Researcher: The target is a PRD domain-containing protein from Streptococcus.

Target sequence: MTQIVVCISEIVRLHFACDLEQDSFSFTRFITHLRYLAQRIVSGVSGGKNDAFLYEQAKTNYPKYFICTQKIVTYIKSSYAFELSLDEQVYLTIHIQRFRDNIDK

Starting nanobody, numbered sequentially along the chain: QVQLVESGGGVVQAGGSLRLSCAASGSILDDDTLAWYRQAPGNVRRLVAAIYSILDYTNYEDSVRGRFTISRDNAENTVSLQMNSLKPEDTAIYYCNVRPFLPGEEGGYDSWGQGTQVTVSS

Predicted complex (target, then binder):
Amino acid sequence: MTQIVVCISEIVRLHFACDLEQDSFSFTRFITHLRYLAQRIVSGVSGGKNDAFLYEQAKTNYPKYFICTQKIVTYIKSSYAFELSLDEQVYLTIHIQRFRDNIDK
Amino acid sequence: QVQLVESGGGVVQAGGSLRLSCAASGSILDDDTLAWYRQAPGNVRRLVAAIYSILDYTNYEDSVRGRFTISRDNAENTVSLQMNSLKPEDTAIYYCNVRPFLPGEEGGYDSWGQGTQVTVSS
């Protein structure tokens, strides 16, 4: 569980070449979500729905963050044989973007 | 747990307007999806309008686009549906729905109201 959170956080850090040391609401919320995601992955329970419309909106409107999410998708599939739902990918994309924007402020 | 109570339903002539309101008893989270559904007799419950708060995006069923407006008031902890240019085919029980964008997140489960009847007469 902790390994999944650490590895995903490292993927984000390396993708954006940014420090993850943040005392912000966005960072705390992102890490809290990663703990819930790790529980779902370990349990083999898929989260969320597969809403293609929201997925395409996230891909189109947040391409840099969506690419980071695809690295996370690849890691989870290769390491845990787990398919992240489209809703989960939307969530990751948006919260990575929110975290990144908070750093730039 | 969020308890939802709808109000504002009733009988109205075609072309008229109604405003539905949904009061929530607990906190609605920033990324919660807020929606109105409707169910006509003999049919399944269908989405009318939704606020996908995670994307700051609002969507409408094609038949209500331009006539209905969903809105959120965080200070009053309410979700509203303004219904203009009502037609007889809008007759249904309308349900408020609040749910986390992802299941199992803090703040819980799908919450549904008991529904409010909207009847549009010719």
């Amino acid at each position: 569980m902790t390994q999944i959170v650490v590895c995903i956080s490292e993927i984000v850090r390396l993708h954006f070449a940014c420090d993850l040391e943040q005392d912000s609401f966005s960072f705390t919320r992102f890490i809290t979500h990663l703990r819930y995601l790790a529980q779902r992955i370990v349990s083999g329970v898929s989260g969320g729905k597969n809403d293609a419309f929201l997925y395409e909106q996230a891909k189109t409107n947040y391409p840099k963050y969506f690419i980071c999410t695809q690295k996370i998708v690849t890691y989870i599939k290769s390491s845990y044989a787990f398919e992240l739902s489209l809703d989960e990918q939307v969530y990751l994309t948006i919260h990575i973007q929110r975290f990144r924007d908070n750093i730039d402020k | 747990q969020v308890q939802l109570v709808e109000s504002g339903g009733g009988v109205v002539q075609a072309g008229g307007s109604l405003r539905l309101s949904c009061a929530a008893s607990g906190s609605i989270l920033d990324d919660d999806t807020l929606a109105w559904y409707r169910q006509a007799p003999g049919n399944v419950r269908r989405l009318v309008a939704a606020i996908y708060s995670i994307l700051d995006y609002t969507n409408y069923e094609d038949s209500v686009r331009g006539r209905f407006t969903i809105s959120r008031d965080n200070a009053e902890n309410t979700v509203s549906l303004q219904m203009n240019s009502l037609k007889p085919e809008d007759t249904a029980i309308y349900y408020c729905n609040v749910r986390p964008f992802l299941p199992g997140e803090e703040g819980g489960y799908d919450s549904w109201g008991q529904g409010t009847q909207v009847t549009v007469s010719s």

Modeller: Every structure here, and every gain or loss in binding, is computed rather than measured.

Researcher: Would Ser53Leu/Leu55Gly/Glu105Met be a step backward for this binder?

Modeller: Yes, predicted binding worsens, so the starting design remains our template. Its Leu55 rests against target Leu54, Val90 and Ile94, while its Glu105 hydrogen-bonds to target His33 and pairs with Arg40. Glycine gives up a hydrophobic side chain and methionine a charge, but the variant has no reliable pose to show which matters.

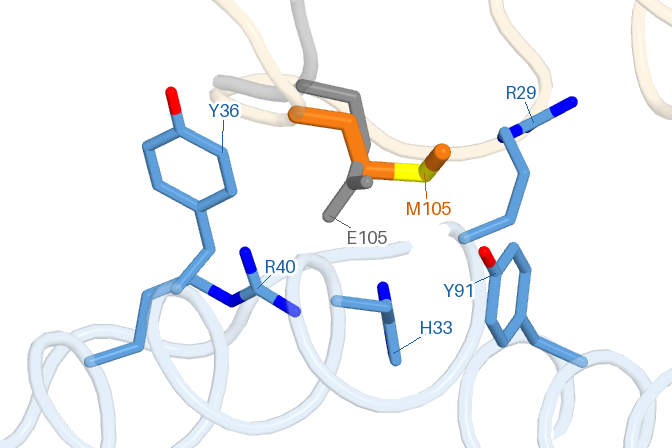
Glu105Met near target His33, Tyr36 and Arg40, with the old side chain gray, the new one orange and target residues blue. Only one of the repeated predictions is pictured each time, with dashes for its possible hydrogen bonds; only those that persist from model to model count as bonds in the text.

Researcher: How does predicted affinity change with Ile54Val?

Modeller: It falls. Binder Ile54, in CDR2, lies against target Tyr91 and Ile94. Valine is one carbon shorter and may fill that space less well, though its placement is uncertain.

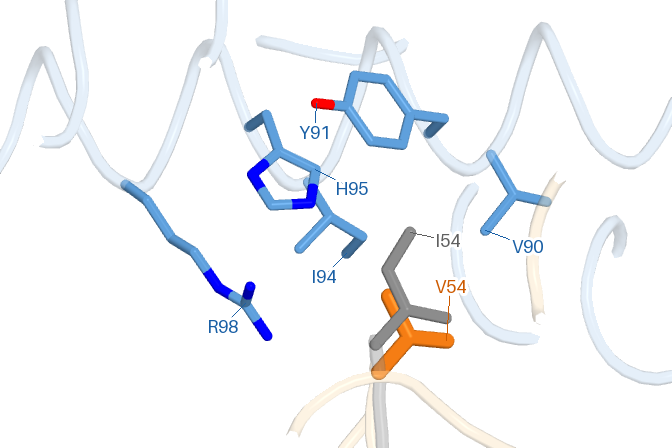
Ile54Val beside target Tyr91 and Ile94.

Researcher: Is the Tyr57Glu/Glu106Pro version a better binder than the template?

Modeller: Yes, it's predicted to be better, and it becomes the template. In CDR2, Glu57 keeps the tyrosine's contact with target Phe53, reaches Gln57 and hydrogen-bonds to Asn61. In CDR3, Pro106 settles against target Tyr36, which the glutamate only grazed. Either could help. The pose also shifts: binder Tyr52 gains a hydrogen bond to target Asp51, while binder Asp31 loses its links to target Arg29 and His95.

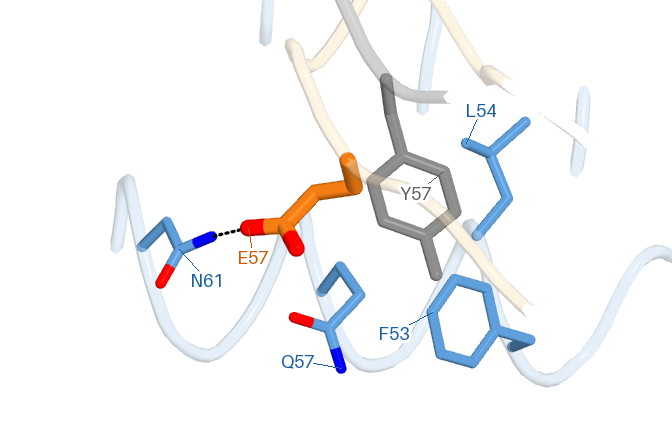
Tyr57Glu with target Phe53, Gln57 and Asn61.

Researcher: Would Phe101Arg set the binder back?

Modeller: Yes, binding is expected to weaken. Phe101, in CDR3, sits among target Leu54, Asp87, Val90 and Tyr91, a largely hydrophobic patch. Exchanging the ring for a charge may be costly in this template, but no dependable pose emerges.

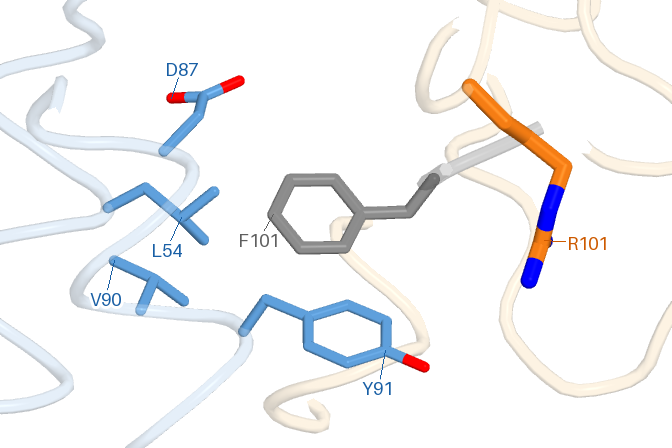
Phe101Arg laid onto the earlier pose, near target Leu54, Asp87, Val90 and Tyr91.

Researcher: Describe the change in predicted affinity from Gly104Leu.

Modeller: It drops sharply. Binder Gly104 only brushes target Tyr36 and Arg40, and the leucine variant cannot be placed with confidence. Perhaps there is little room, or CDR3 needs a backbone bend that glycine makes easily.

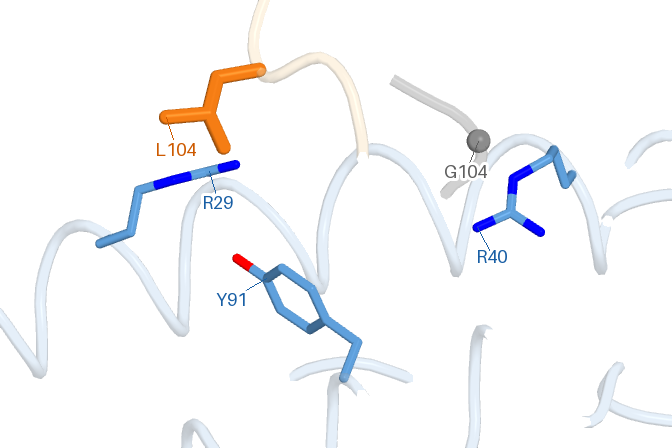
Gly104Leu laid onto the earlier pose, near target Arg29, Arg40 and Tyr91.

Researcher: Does Glu57Pro/Phe101Tyr make a better binder than the template?

Modeller: No, a far poorer one by prediction, with no settled pose. Proline cannot make Glu57's side-chain hydrogen bond to target Asn61 and may strain CDR2. Tyrosine adds a hydroxyl near target Leu54, Asp87, Val90 and Tyr91. Their effects can't be separated.

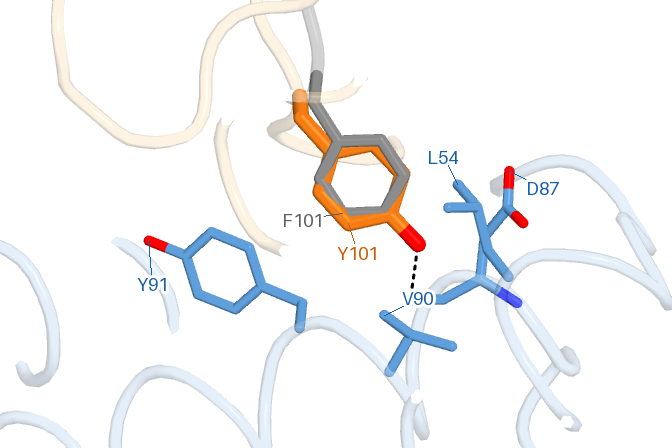
Phe101Tyr among target Leu54, Asp87, Val90 and Tyr91.

Researcher: Would Tyr52Asn/Gly104Tyr be a step backward?

Modeller: Yes, a large one in the predictions. Binder Tyr52 hydrogen-bonds to target Asp51 and leans on Phe53 and Leu54, a span asparagine probably cannot cover. Gly104, near target Tyr36 and Arg40, again receives a bulky side chain. Both are plausible causes, and the pose is too uncertain to choose.

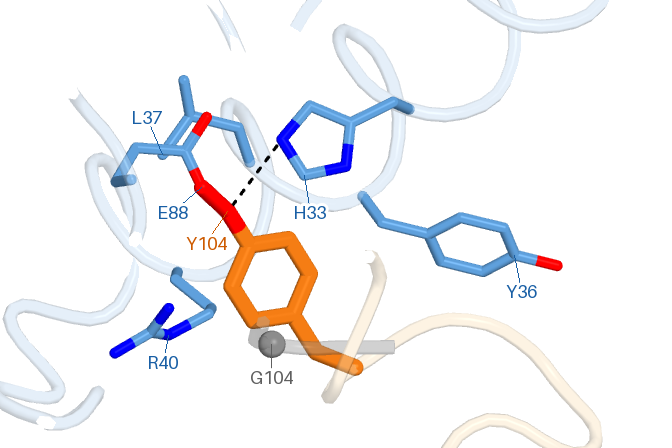
Gly104Tyr near target Tyr36, Arg40 and Glu88.

Researcher: What happens to predicted affinity with Thr58Leu/Pro106Met?

Modeller: It falls, and the new contacts are unresolved. Binder Thr58 hardly meets target Phe53, whereas Pro106 rests on target Tyr36. Methionine might loosen a loop that proline holds in shape, although Leu58 could also be responsible.

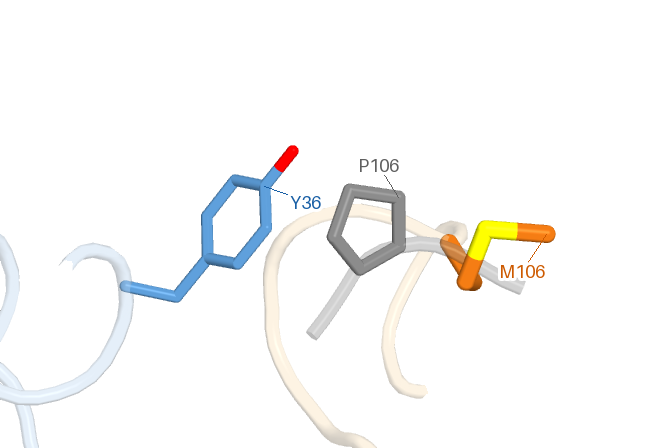
Pro106Met beside target Tyr36.

Researcher: Is the Ser53Leu/Glu105Met version better than the template?

Modeller: Yes, it's the better predicted binder and the new template. Leu53 just reaches target Arg98, where serine had no stable contact. Met105 stays against target His33 but gives up the glutamate's hydrogen bond there and its salt bridge to Arg29. The gain may be indirect, since binder Asp30 now pairs with target Arg29 and Arg98, though binder Asp31 loses that second arginine. These mutations fared worse alongside Leu55Gly, which casts suspicion on that glycine, but the template differed too.

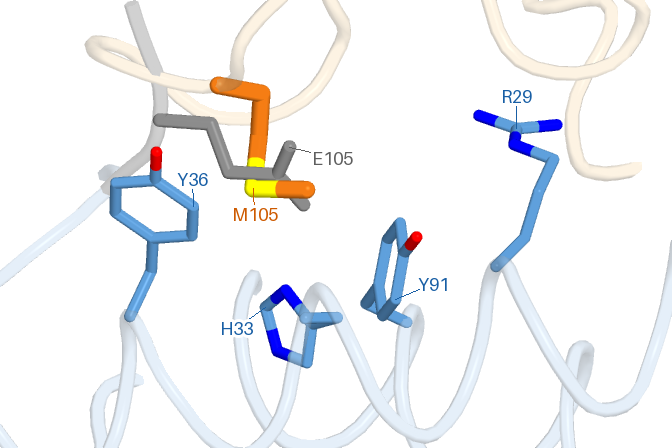
Glu105Met near target Arg29, His33 and Tyr36.

Researcher: Would Asp30Val/Tyr52Phe/Phe101Met cost the binder ground?

Modeller: Yes, predicted binding worsens greatly. In CDR1, Val30 forfeits the salt bridges to target Arg29 and Arg98 and merely skims Phe25. Met101 touches target Tyr91 and Ile94 but leaves Leu54, Asp87 and Val90. The pose shifts, with Phe52 extending to target Tyr62, Val90 and Ile94 as binder Ile54 loses its hold. The new hydrophobic contacts apparently don't repay the losses.

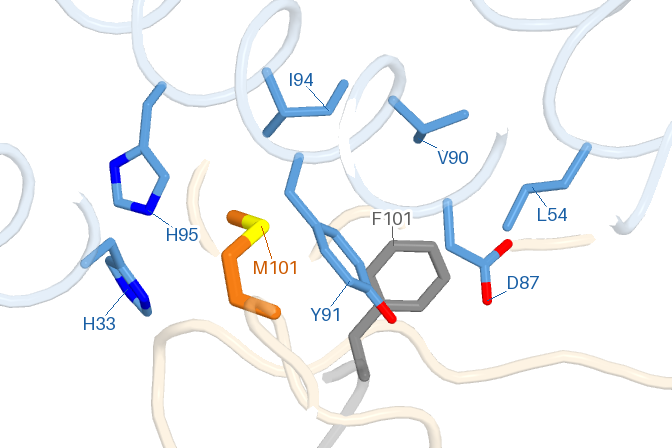
Phe101Met with target Leu54, Val90, Tyr91 and Ile94.

Researcher: How does predicted affinity respond to Thr58Ile/Arg99Gly?

Modeller: It declines. Binder Thr58 only glances off target Phe53, and Ile58, Arg99 and Gly99 make no lasting contact in these models. Binder Phe101 loses touch with target Tyr91, but the contacts don't reveal why.

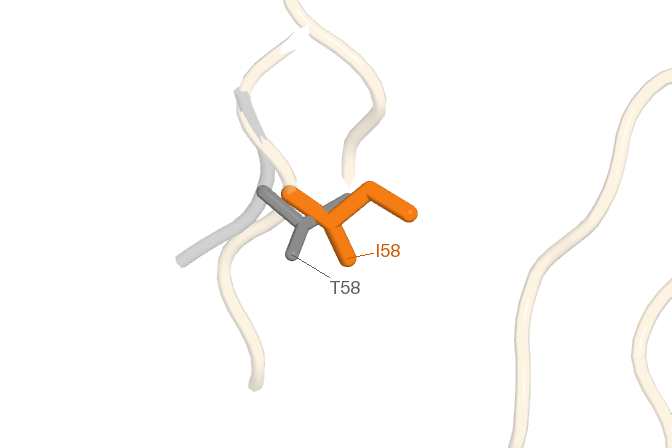
Thr58Ile, with no target residue close enough to be drawn.

Researcher: Does Phe101Tyr/Met105Glu/Pro106Glu give a better binder than the template?

Modeller: No, it's predicted to be poorer. Tyr101 keeps the ring's contacts and adds a hydrogen bond to target Asp87. Glu105 bonds to target His33 and Arg40, and the Glu106 backbone to Tyr36, while binder Pro103 leaves target Gly48. More polar contacts need not help, possibly because these groups must shed water and the loop loses a stiffening proline.

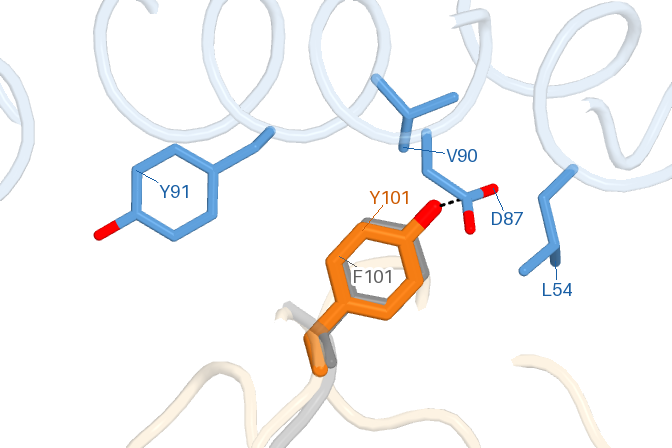
Phe101Tyr beside target Leu54, Asp87, Val90 and Tyr91.

Researcher: Would Phe101Arg be a step backward on the current template?

Modeller: Yes, modelled binding worsens severely. The ring's fit against target Leu54, Asp87, Val90 and Tyr91 is given up, and no trustworthy pose replaces it. In this setting, the nearby target aspartate seems insufficient to accommodate arginine.

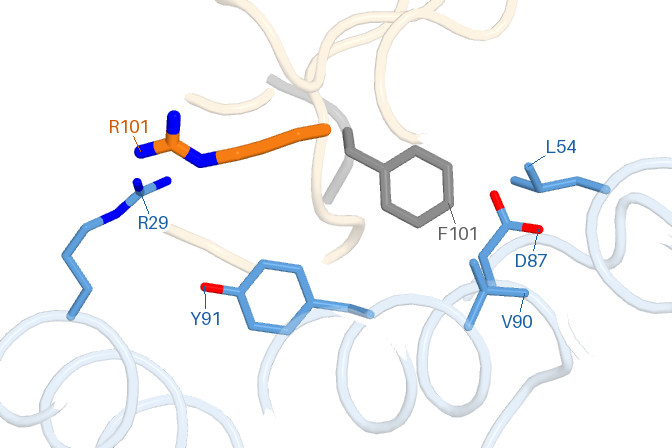
Phe101Arg near target Leu54, Asp87, Val90 and Tyr91.

Researcher: Describe the effect of Leu29Ser on predicted affinity.

Modeller: It rises, and this variant becomes the template. Binder Leu29 scarcely touches target Arg29, and serine makes no steady contact at all. However, binder Asp31 regains its salt bridge to target Arg98. A small polar residue may let CDR1 present that acid more favorably.

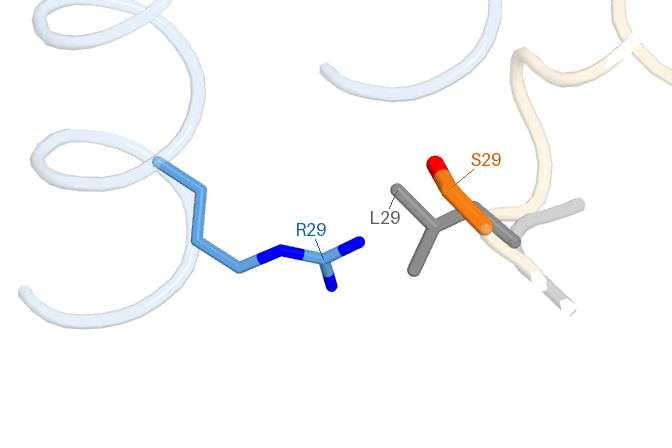
Leu29Ser near target Arg29.

Researcher: Is the Asp30Gly/Leu53Phe/Leu102Ile version better than the template?

Modeller: No, it's expected to bind far more weakly. Binder Leu102 nestles against target Asp87, Glu88 and Tyr91, whereas isoleucine, which branches nearer the backbone, holds none of them. Gly30 loses a backbone hydrogen bond to target Arg98, and binder Phe53 only grazes that arginine, as leucine did. Binder Pro103 and Met105 also lose contacts, so a disturbed CDR3 is a plausible contributor.

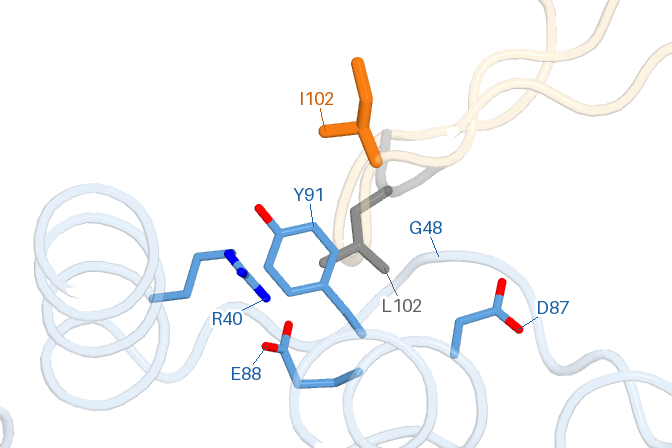
Leu102Ile near target Asp87, Glu88 and Tyr91.

Researcher: Would Asp31Glu/Asn59Asp/Phe101Leu set the binder back?

Modeller: Yes, predicted binding is much worse. Glu31 keeps the bonds to target His95 and Arg98 and adds Arg29, while Asp59 still meets target Phe53. Leu101, however, retains target Asp87 and Tyr91 without reaching Leu54 or Val90, and binder Pro103 loses its backbone bond to target Arg40. That suggests an underfilled patch, though no mutation is isolated.

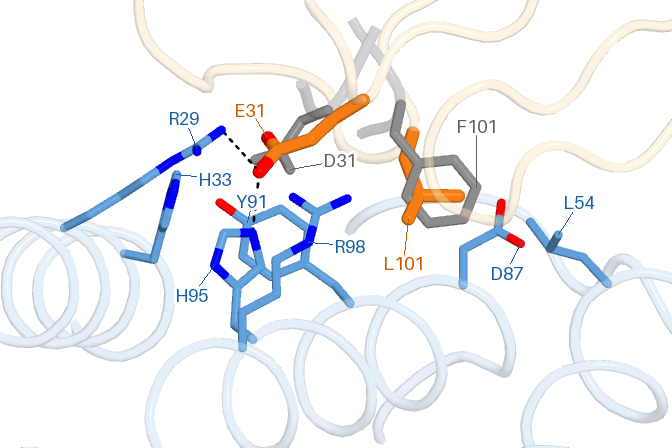
Phe101Leu and Asp31Glu with target Arg29, Leu54, Asp87, Tyr91, His95 and Arg98.

Researcher: What change in predicted affinity follows Asp31Ala/Phe101Ile?

Modeller: A steep fall, with no credible pose. Alanine cannot make Asp31's side-chain bonds to target His95 and Arg98, and isoleucine lacks the reach of the ring that spans target Leu54 to Tyr91. Both anchors may be weakened at once.

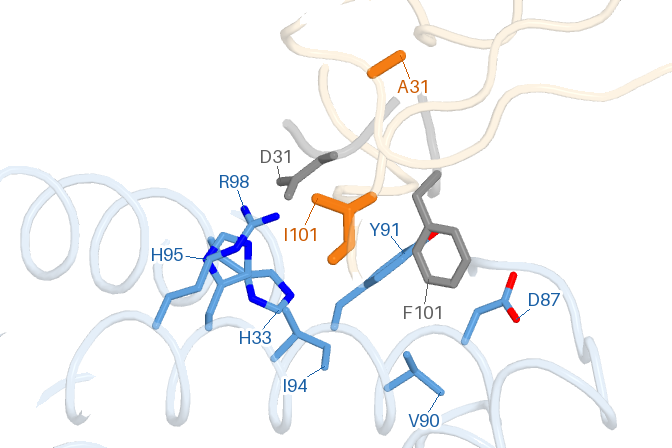
Phe101Ile and Asp31Ala near target Val90, Tyr91, His95 and Arg98.

Researcher: Does Arg99Gly/Phe101Arg/Tyr109His make a better binder than the template?

Modeller: Yes, it's predicted to be better, and it is kept. Arg101 preserves the ring's contacts with target Leu54, Asp87 and Tyr91, forms salt bridges with Asp51 and Asp87, and hydrogen-bonds backbone to backbone with Lys49. Gly99 removes a positive charge that sat near that same target lysine. Position 109 makes no steady contact before or after.

Phe101Arg alone was unfavorable on earlier templates, as was Arg99Gly with Thr58Ile. Perhaps removing Arg99 relieves repulsion and frees the loop to seat Arg101, but His109 or the inherited Ser29 could also matter.

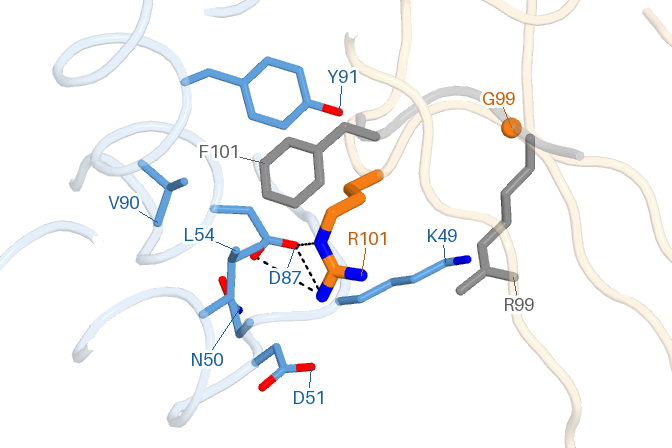
Phe101Arg and Arg99Gly with target Lys49, Asp51, Leu54, Asp87 and Tyr91.

Researcher: Which design is best overall?

Modeller: That last variant, which has a confidently modelled interface and is predicted to bind far better than the start. It carries Leu29Ser/Ser53Leu/Tyr57Glu/Arg99Gly/Phe101Arg/Glu105Met/Glu106Pro/Tyr109His.

Final sequence: QVQLVESGGGVVQAGGSLRLSCAASGSISDDDTLAWYRQAPGNVRRLVAAIYLILDETNYEDSVRGRFTISRDNAENTVSLQMNSLKPEDTAIYYCNVGPRLPGMPGGHDSWGQGTQVTVSS

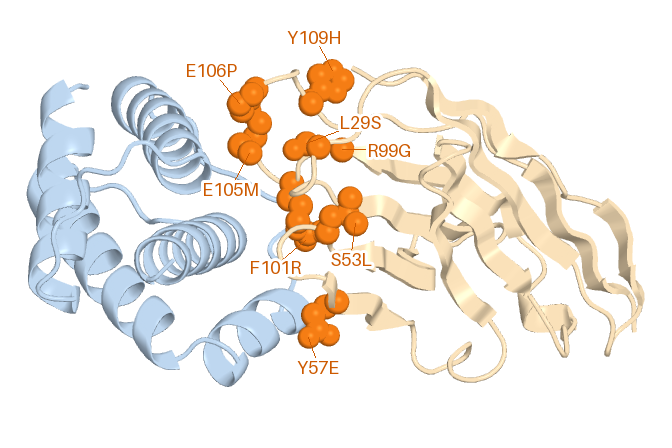
The final complex, with the target pale blue, the binder pale orange and side chains that differ from the start as orange spheres.

Researcher: What does this target want from a binder?

Modeller: The predictions favor a hydrophobic center with matched charges around it. In CDR1, they favor acids at binder positions 30 and 31, facing target Arg29, His95 and Arg98, with a small polar residue at 29. In CDR2, Tyr52 reaches target Asp51, Phe53 and Leu54, while Ile54 and Leu55 cover target Ile94 and its neighbors. Binder Glu57 suits the polar edge by target Gln57.

In CDR3, position 101 needs to span the patch around target Leu54, Asp87 and Tyr91. Phenylalanine does so, and arginine adds salt bridges, but is favored only in the variant with Gly99 and His109. Binder Leu102, Pro103 and Gly104 fit around target Arg40, with Met105 against target Tyr91 and Pro106 against Tyr36.

The predictions argue against bulk at binder position 104, shortening Ile54 and introducing Arg101 alone. Less certainly, since these came in combinations, they disfavor removing the CDR1 acids, stripping Leu55, and putting smaller aliphatic residues at 101 or isoleucine at 102. Extra polar contacts seem worthwhile only when the surrounding loop still fits.